Q: What is the target, and where does the binder sit on it?

A: It is a toxin-activating lysine-acyltransferase from Chitinibacteraceae. A 78-residue minibinder lies along a strand near its C-terminus and against a neighboring helix. All structures and outcomes here are computed rather than measured, so real binding may differ.

Q: Here is the target sequence: MLQIKFEPDSFEEGISRQVGFAAKIMSENKKYMQFQFAAIPQWIRMPVLHEQCKFFFDGGGDPVGFVTWAMVSEKTLATILRDKDYILHASEWNDGEIIWIMDLCVNRNHFKPVFQYLKTFDFGGRDIYSAKRKIDGSFIRMKKWR

And here is the starting binder: MADAKVYIEDDGDSRDLVVDLPGGLVIEFELPDDPDSAENLREAAATIRLFLRAGDYAEYDVEVDGDEIRVRAAPRDR

Co-folded model of the target and the binder:
């Protein structure tokens, strides 16, 4: 039996709204709009479920950017670095205390304010790693934050 | 193995240790405000080794010598 719901009243509806924000932001980004739709459950839904994400809105309330991260063990980090095609298993999104920045997708007009916020965001004193990749996934720049 | 360029970039907001490797990979470390910590250098060296071990480099050597880090690496043929 199909039921139609008109008001959100569940945890899953909150998750779906955040995934919707991410999808909208990705659709407006030349790099991210080319991703296969399968990227949503693999790379967006997982960090959203763990609350390892932030969404940014303009003054009119429109979503304009997001960032996601994994919280990984040293073993998982080594695996990510070793295999450019590695897809985190669900249990690896939060199997440690190291912050691995997964995606940062921001409309170009808001890039500076989002970047400033992230530089001051308190990750609880944890080590933070990020990387820039070519389209084929290989690393061209790696950074350890404070 | 060839020497990497190792230098500090200071943009007014932060100081980064930059390691510009043979083969084109750049590794960056945001330095803490504590300027003279030997612990910071050892941590940077350990992180550099982690990235080189995981990356596309056939051979590498990372040394902490006093207050300097020296990095030598041999990239895989591209």
């Amino acid at each position: 039996m199909l039921q139609i719901k008109f008001e959100p009243d569940s945890f899953e509806e909150g998750i779906s709204r955040q995934v919707g924000f991410a999808a909208k932001i990705m659709s407006e980004n030349k790099k991210y709009m080319q991703f296969q739709f399968a990227a949503i459950p693999q790379w967006i839904r997982m960090p959203v479920l763990h609350e390892q994400c932030k969404f940014f809105f303009d003054g009119g309330g429109d979503p304009v950017g997001f960032v996601t991260w994994a919280m990984v063990s040293e073993k998982t980090l080594a695996t990510i670095l070793r295999d450019k095609d590695y897809i985190l298993h669900a249990s690896e999104w939060n199997d440690g205390e190291i912050i691995w920045i997964m995606d940062l997708c921001v409309n170009r007009n808001h890039f500076k304010p989002v970047f400033q916020y992230l530089k001051t965001f308190d990750f609880g004193g944890r080590d933070i790693y990020s990387a820039k990749r070519k389209i084929d996934g290989s690393f061209i720049r790696m950074k350890k934050w404070r | 193995m060839a020497d990497a360029k190792v230098y500090i970039e200071d943009d007014g907001d932060s100081r980064d240790l930059v390691v510009d490797l043979p083969g084109g990979l750049v590794i960056e470390f945001e330095l803490p405000d504590d300027p003279d910590s030997a612990e910071n250098l050892r941590e940077a060296a350990a992180t550099i080794r982690l990235f080189l071990r995981a990356g596309d480099y056939a051979e590498y050597d990372v040394e902490v010598d006093g207050d300097e880090i020296r990095v030598r690496a041999a990239p895989r043929d591209r």

How do they meet?

A: Binder Val26, Glu28 and Glu30, on strand 3, form backbone hydrogen bonds with target Met142 and Lys144. Glu28 also makes salt bridges to target Arg141 and Lys143. On binder helix 1, Leu50, Phe51 and Ala54 rest against target Leu81.

Q: What does E28V/A54Y do?

A: It ranks higher and is carried forward. Binder Tyr54 reaches beyond target Leu81 to Ala78 and Arg82, while Val28 keeps the strand pairing but gives up its salt bridges. Wider helix coverage may outweigh that loss, though neither substitution is tested alone.

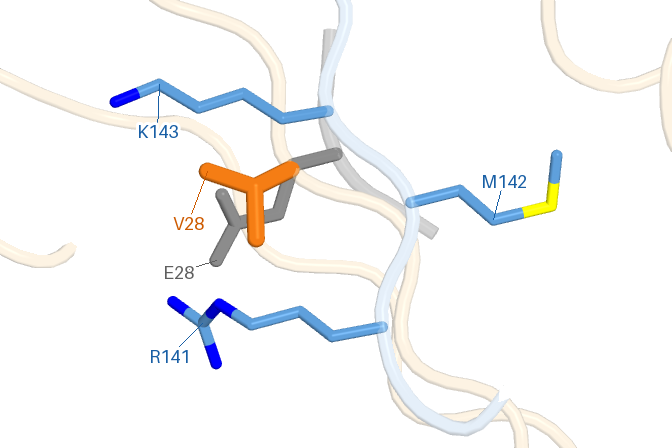
E28V is shown near target Arg141, Met142 and Lys143, with the old side chain gray, the new one orange and target residues blue. Only one of the repeated predictions is pictured each time, with dashes for its possible hydrogen bonds; the text counts only contacts that most of the models share.

Q: What about I8V/V28E on top of that?

A: The calculation favors it, making it the best design so far. Binder Glu28 regains its salt bridge to target Arg141, whereas position 8, on strand 1, has no lasting target contact either way. The restored charge pair is a plausible reason.

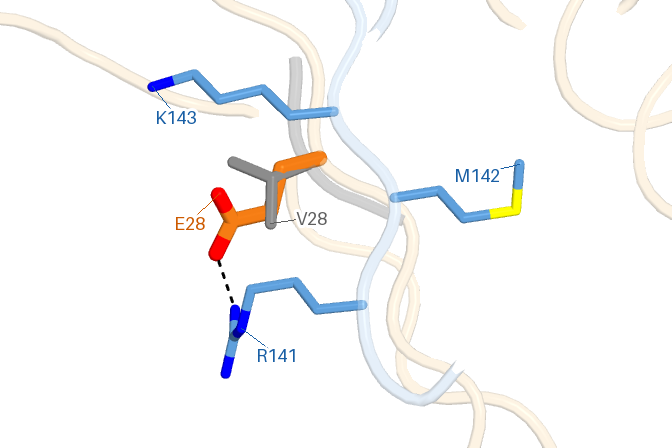
V28E is shown beside target Arg141, Met142 and Lys143.

Q: How does E43A/Y54L fare?

A: It ranks lower and is dropped. On binder helix 1, Ala43 removes a negative charge near target Asp127, which would ordinarily seem helpful. Binder Leu54 touches target Leu77, Ala78 and Leu81, but trades packing against Arg82 for a backbone hydrogen bond. Losing the ring may matter, as may binder Leu25 slipping off target Phe139, Ile140 and Arg141.

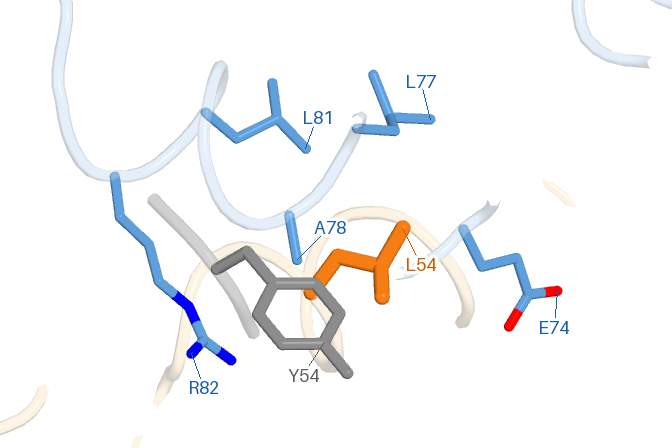
Y54L is shown among target Leu77, Ala78, Leu81 and Arg82.

Q: And L25M/E30D?

A: This pair is disfavored and is not kept. Binder Leu25, on strand 3, covers target Phe139 through Met142, while methionine touches only Met142. Binder Asp30 keeps the backbone pairing and adds a salt bridge to target Lys143, so the reduced packing at 25 seems the likelier cost.

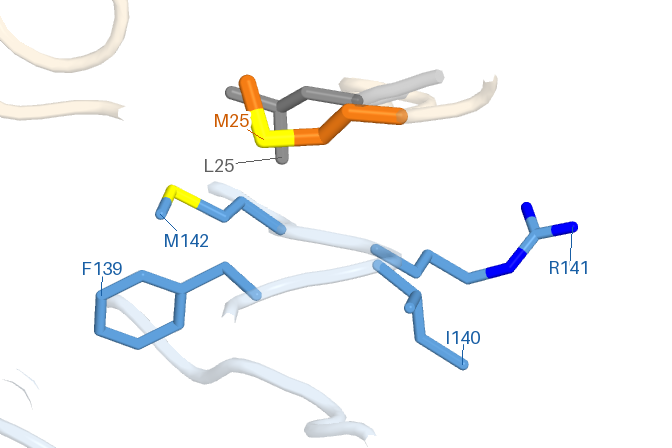
L25M is shown against target Phe139 through Met142.

Q: What comes of S14E/D16Y/F51M?

A: It ranks far lower and is discarded. Binder Glu14, in a loop, gains a salt bridge to target Lys119, while Tyr16, on strand 2, swaps a salt bridge to target Lys143 for a hydrogen bond and packing. Binder Met51 still meets target Tyr129 and Met142 but loses Leu81. Phenylalanine may better span the gap between the target's helix and strand, though its role is not isolated.

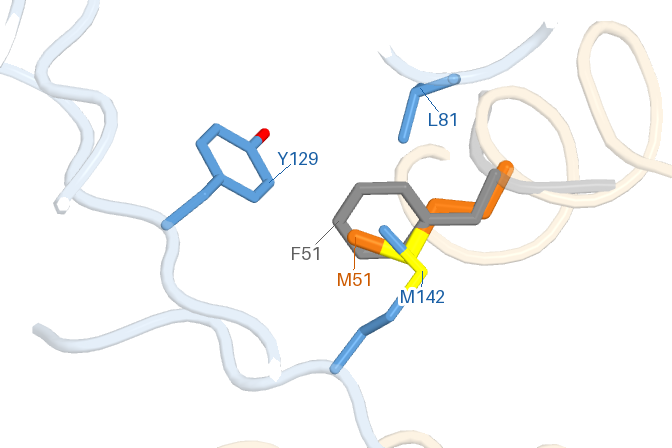
F51M is shown with target Leu81, Tyr129 and Met142.

Q: Where does E28Q/R53K land?

A: It ranks about level, so the best design so far stands. Binder Gln28 hydrogen-bonds to target Arg141 in place of the salt bridge and preserves the strand pairing. Position 53, on binder helix 1, makes no persistent contact before or after. A neutral polar side chain of glutamate's length appears acceptable at 28.

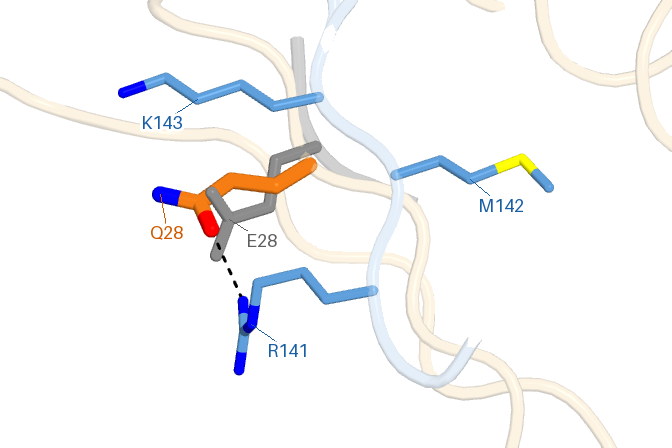
E28Q is shown beside target Arg141, Met142 and Lys143.

Q: What happens with E28L/Y54Q?

A: The calculation disfavors it, and it is set aside. The binder adopts a different placement, with Leu28 against target Phe56 and Pro113 and its backbone paired with Phe57 and Gly59. Binder Gln54 makes a backbone hydrogen bond to target Arg17. Removing both a salt bridge and aromatic packing may leave too little to specify the original placement.

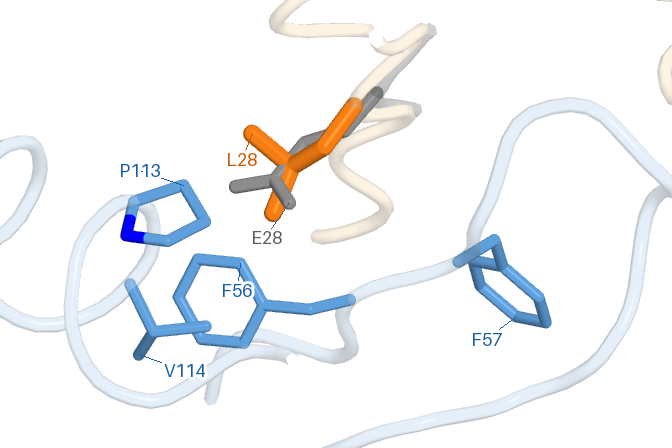
E28L is shown near target Phe56, Phe57 and Pro113, with the old binder overlaid on the new placement.

Q: How about L25G/V26T?

A: It ranks lower and is not adopted. With no side chain, binder Gly25 only grazes target Phe139 and Ile140. Binder Thr26 retains backbone bonds to target Ile140 and Met142 but no longer leans on Arg141. This suggests that side-chain packing adds something to the strand pairing.

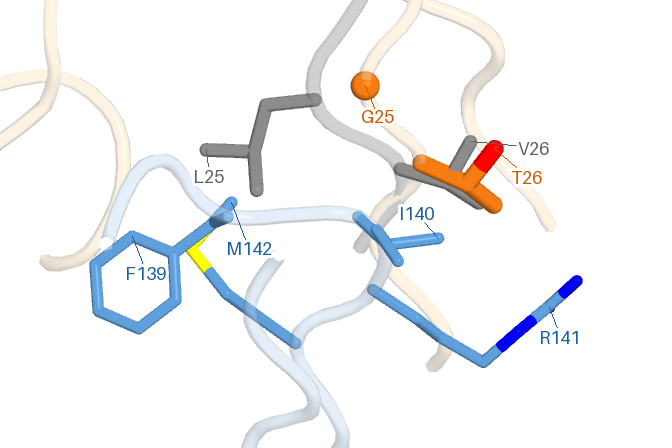
L25G/V26T is shown along target Phe139 through Met142.

Q: What does I27T/E28D give?

A: It ranks far lower and is dropped. Binder Ile27 had only brushed target Met142, while Glu28 lay against Arg141 and Lys143. The variant cannot be placed reliably, so there are no new contacts to explain the result. Aspartate's shorter reach and poorer fit to strands could contribute.

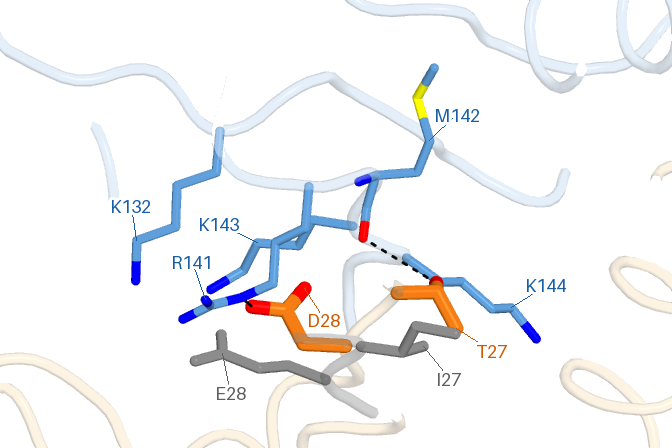
I27T/E28D is shown with target Lys132 and Arg141 through Lys144.

Q: And the trial with L25Y/I27F/E30D?

A: It is strongly disfavored, leaving the best design so far unchanged. These binder positions had lined the target stretch from Phe139 to Trp145, but now no dependable arrangement emerges. The larger rings might crowd the interface or the binder's own core, though that is conjecture.

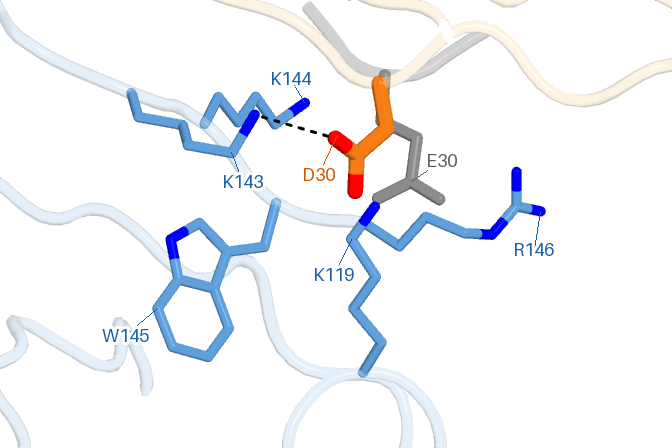
E30D is shown near target Lys119 and Lys143 through Arg146.

Q: How does E28I/E30L compare?

A: It ranks far lower and is not kept. Binder Glu28 had paired with target Arg141, and Glu30 had rested on Trp145. The new placement is too uncertain to interpret. Replacing both acids with bulky nonpolar groups may suit this positively charged target strand poorly.

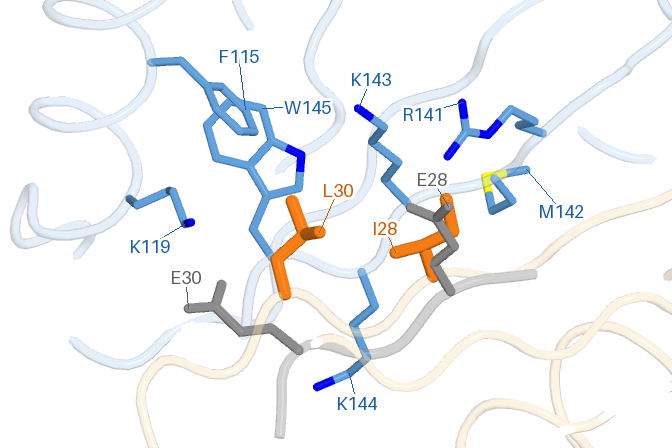
E28I/E30L is shown along target Arg141 through Trp145.

Q: What is the result of D13L/E30A?

A: It ranks far higher and becomes the best design so far. In the binder loop, Leu13 keeps the backbone hydrogen bond to target Lys119 and newly nestles against Phe111, Lys112, Phe115 and Gln116. Binder Ala30 preserves the backbone bond to target Lys144 and the contact with Trp145. Covering the aromatic patch with leucine is a likely explanation, although Ala30 may share the credit.

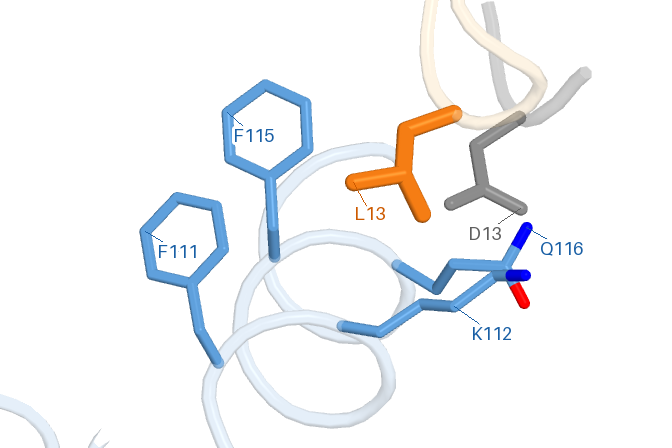
D13L is shown with target Phe111, Lys112, Phe115 and Gln116, with the old binder overlaid on the new placement.

Q: From there, what does S14D/D16N/I69L do?

A: It is favored and carried forward. Binder Ser14 had hydrogen-bonded to target Lys143, and Asp14 forms salt bridges to both Lys119 and Lys143. Binder Asn16 holds Lys143 by a hydrogen bond instead of a salt bridge, while position 69, on strand 5, stays off the interface. The negative charge may be better placed at 14, between the lysines.

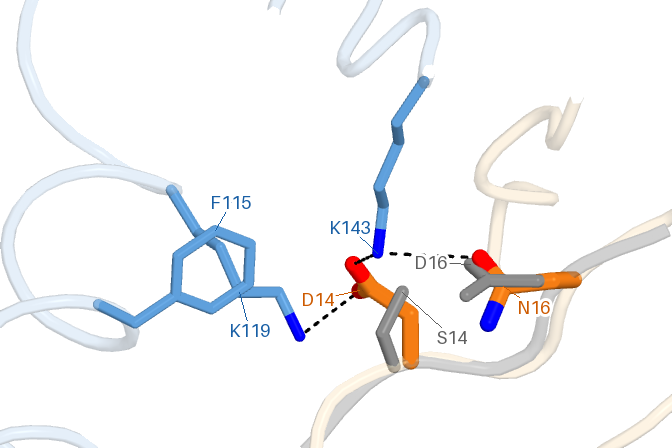
S14D/D16N is shown near target Phe115, Lys119 and Lys143.

Q: What about N16Q/I27Q/E43Y?

A: The calculation strongly disfavors it, so it is discarded. Binder Asn16 had bonded to target Lys143, while Ile27 and Glu43 only skimmed target Met142 and Lys144, respectively. No trustworthy complex is predicted, leaving the cause open. Every trial replacing Ile27 has ended this way, hinting that it supports the binder's fold, but it never changes alone.

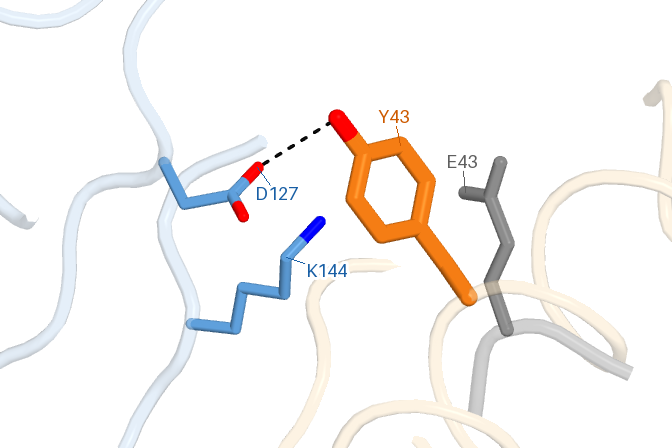
E43Y is shown near target Asp127 and Lys144.

Q: How does L13G/L25I/V26T turn out?

A: It ranks far lower and is dropped. Binder Gly13 loses hold of target Phe111, Lys112, Phe115 and Lys119, and binder Ile25 reaches only Phe139. Thr26 keeps valine's contacts, but binder Asp14 and Asn16 lose their links to target Lys143. Thinner hydrophobic packing and a more flexible loop probably both contribute.

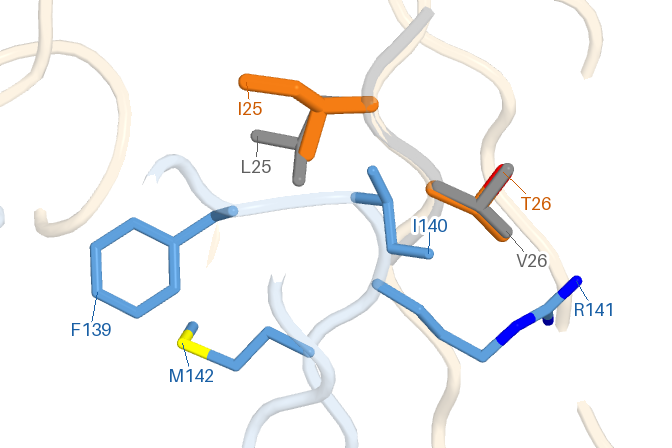
L25I/V26T is shown along target Phe139 through Met142.

Q: And F51L/Y54A?

A: It ranks lower and is not adopted. Binder Leu51 retains target Met142 but loses Leu81 and Tyr129. Binder Ala54 still touches target Ala78 and Leu81, with a backbone hydrogen bond replacing the packing against Arg82. The smaller side chains seem to fill this surface less well than the rings.

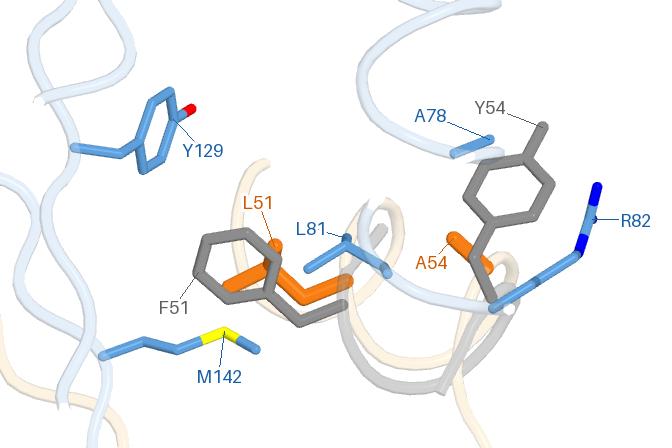
F51L/Y54A is shown with target Ala78, Leu81, Arg82, Tyr129 and Met142.

Q: Which design is best overall?

A: The one carrying I8V/D13L/S14D/D16N/E30A/A54Y/I69L, which ranks far higher than the start and has a confidently predicted interface. Its sequence is: MADAKVYVEDDGLDRNLVVDLPGGLVIEFALPDDPDSAENLREAAATIRLFLRYGDYAEYDVEVDGDELRVRAAPRDR

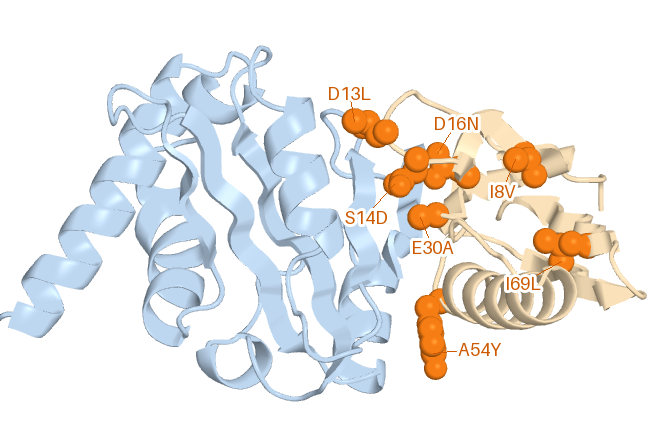
The whole final complex is shown with the target pale blue, the binder pale orange and side chains that differ from the start as orange spheres.

Q: What does this target want from a binder?

A: The predictions favor a binder strand whose positions 26, 28 and 30 pair with the backbone of target Ile140, Met142 and Lys144, flanked by hydrophobic packing. That means leucine at binder position 13 against target Phe111 and Phe115, and leucine at 25 across target Phe139 through Met142. On the binder helix, they favor aromatic rings: Phe51 among target Leu81, Tyr129 and Met142, and Tyr54 over target Ala78, Leu81 and Arg82.

They also favor polar partners for the target's positive charges: binder Asp14 between Lys119 and Lys143, Asn16 beside Lys143, and glutamate or glutamine at 28 facing Arg141. Alanine suffices at binder position 30.

Disfavored designs include those that put glycine at binder position 13, replace Leu25 or Ile27, remove the rings at 51 or 54, or make both 28 and 30 bulky and nonpolar. Because the substitutions come in groups, each single-position preference remains an inference.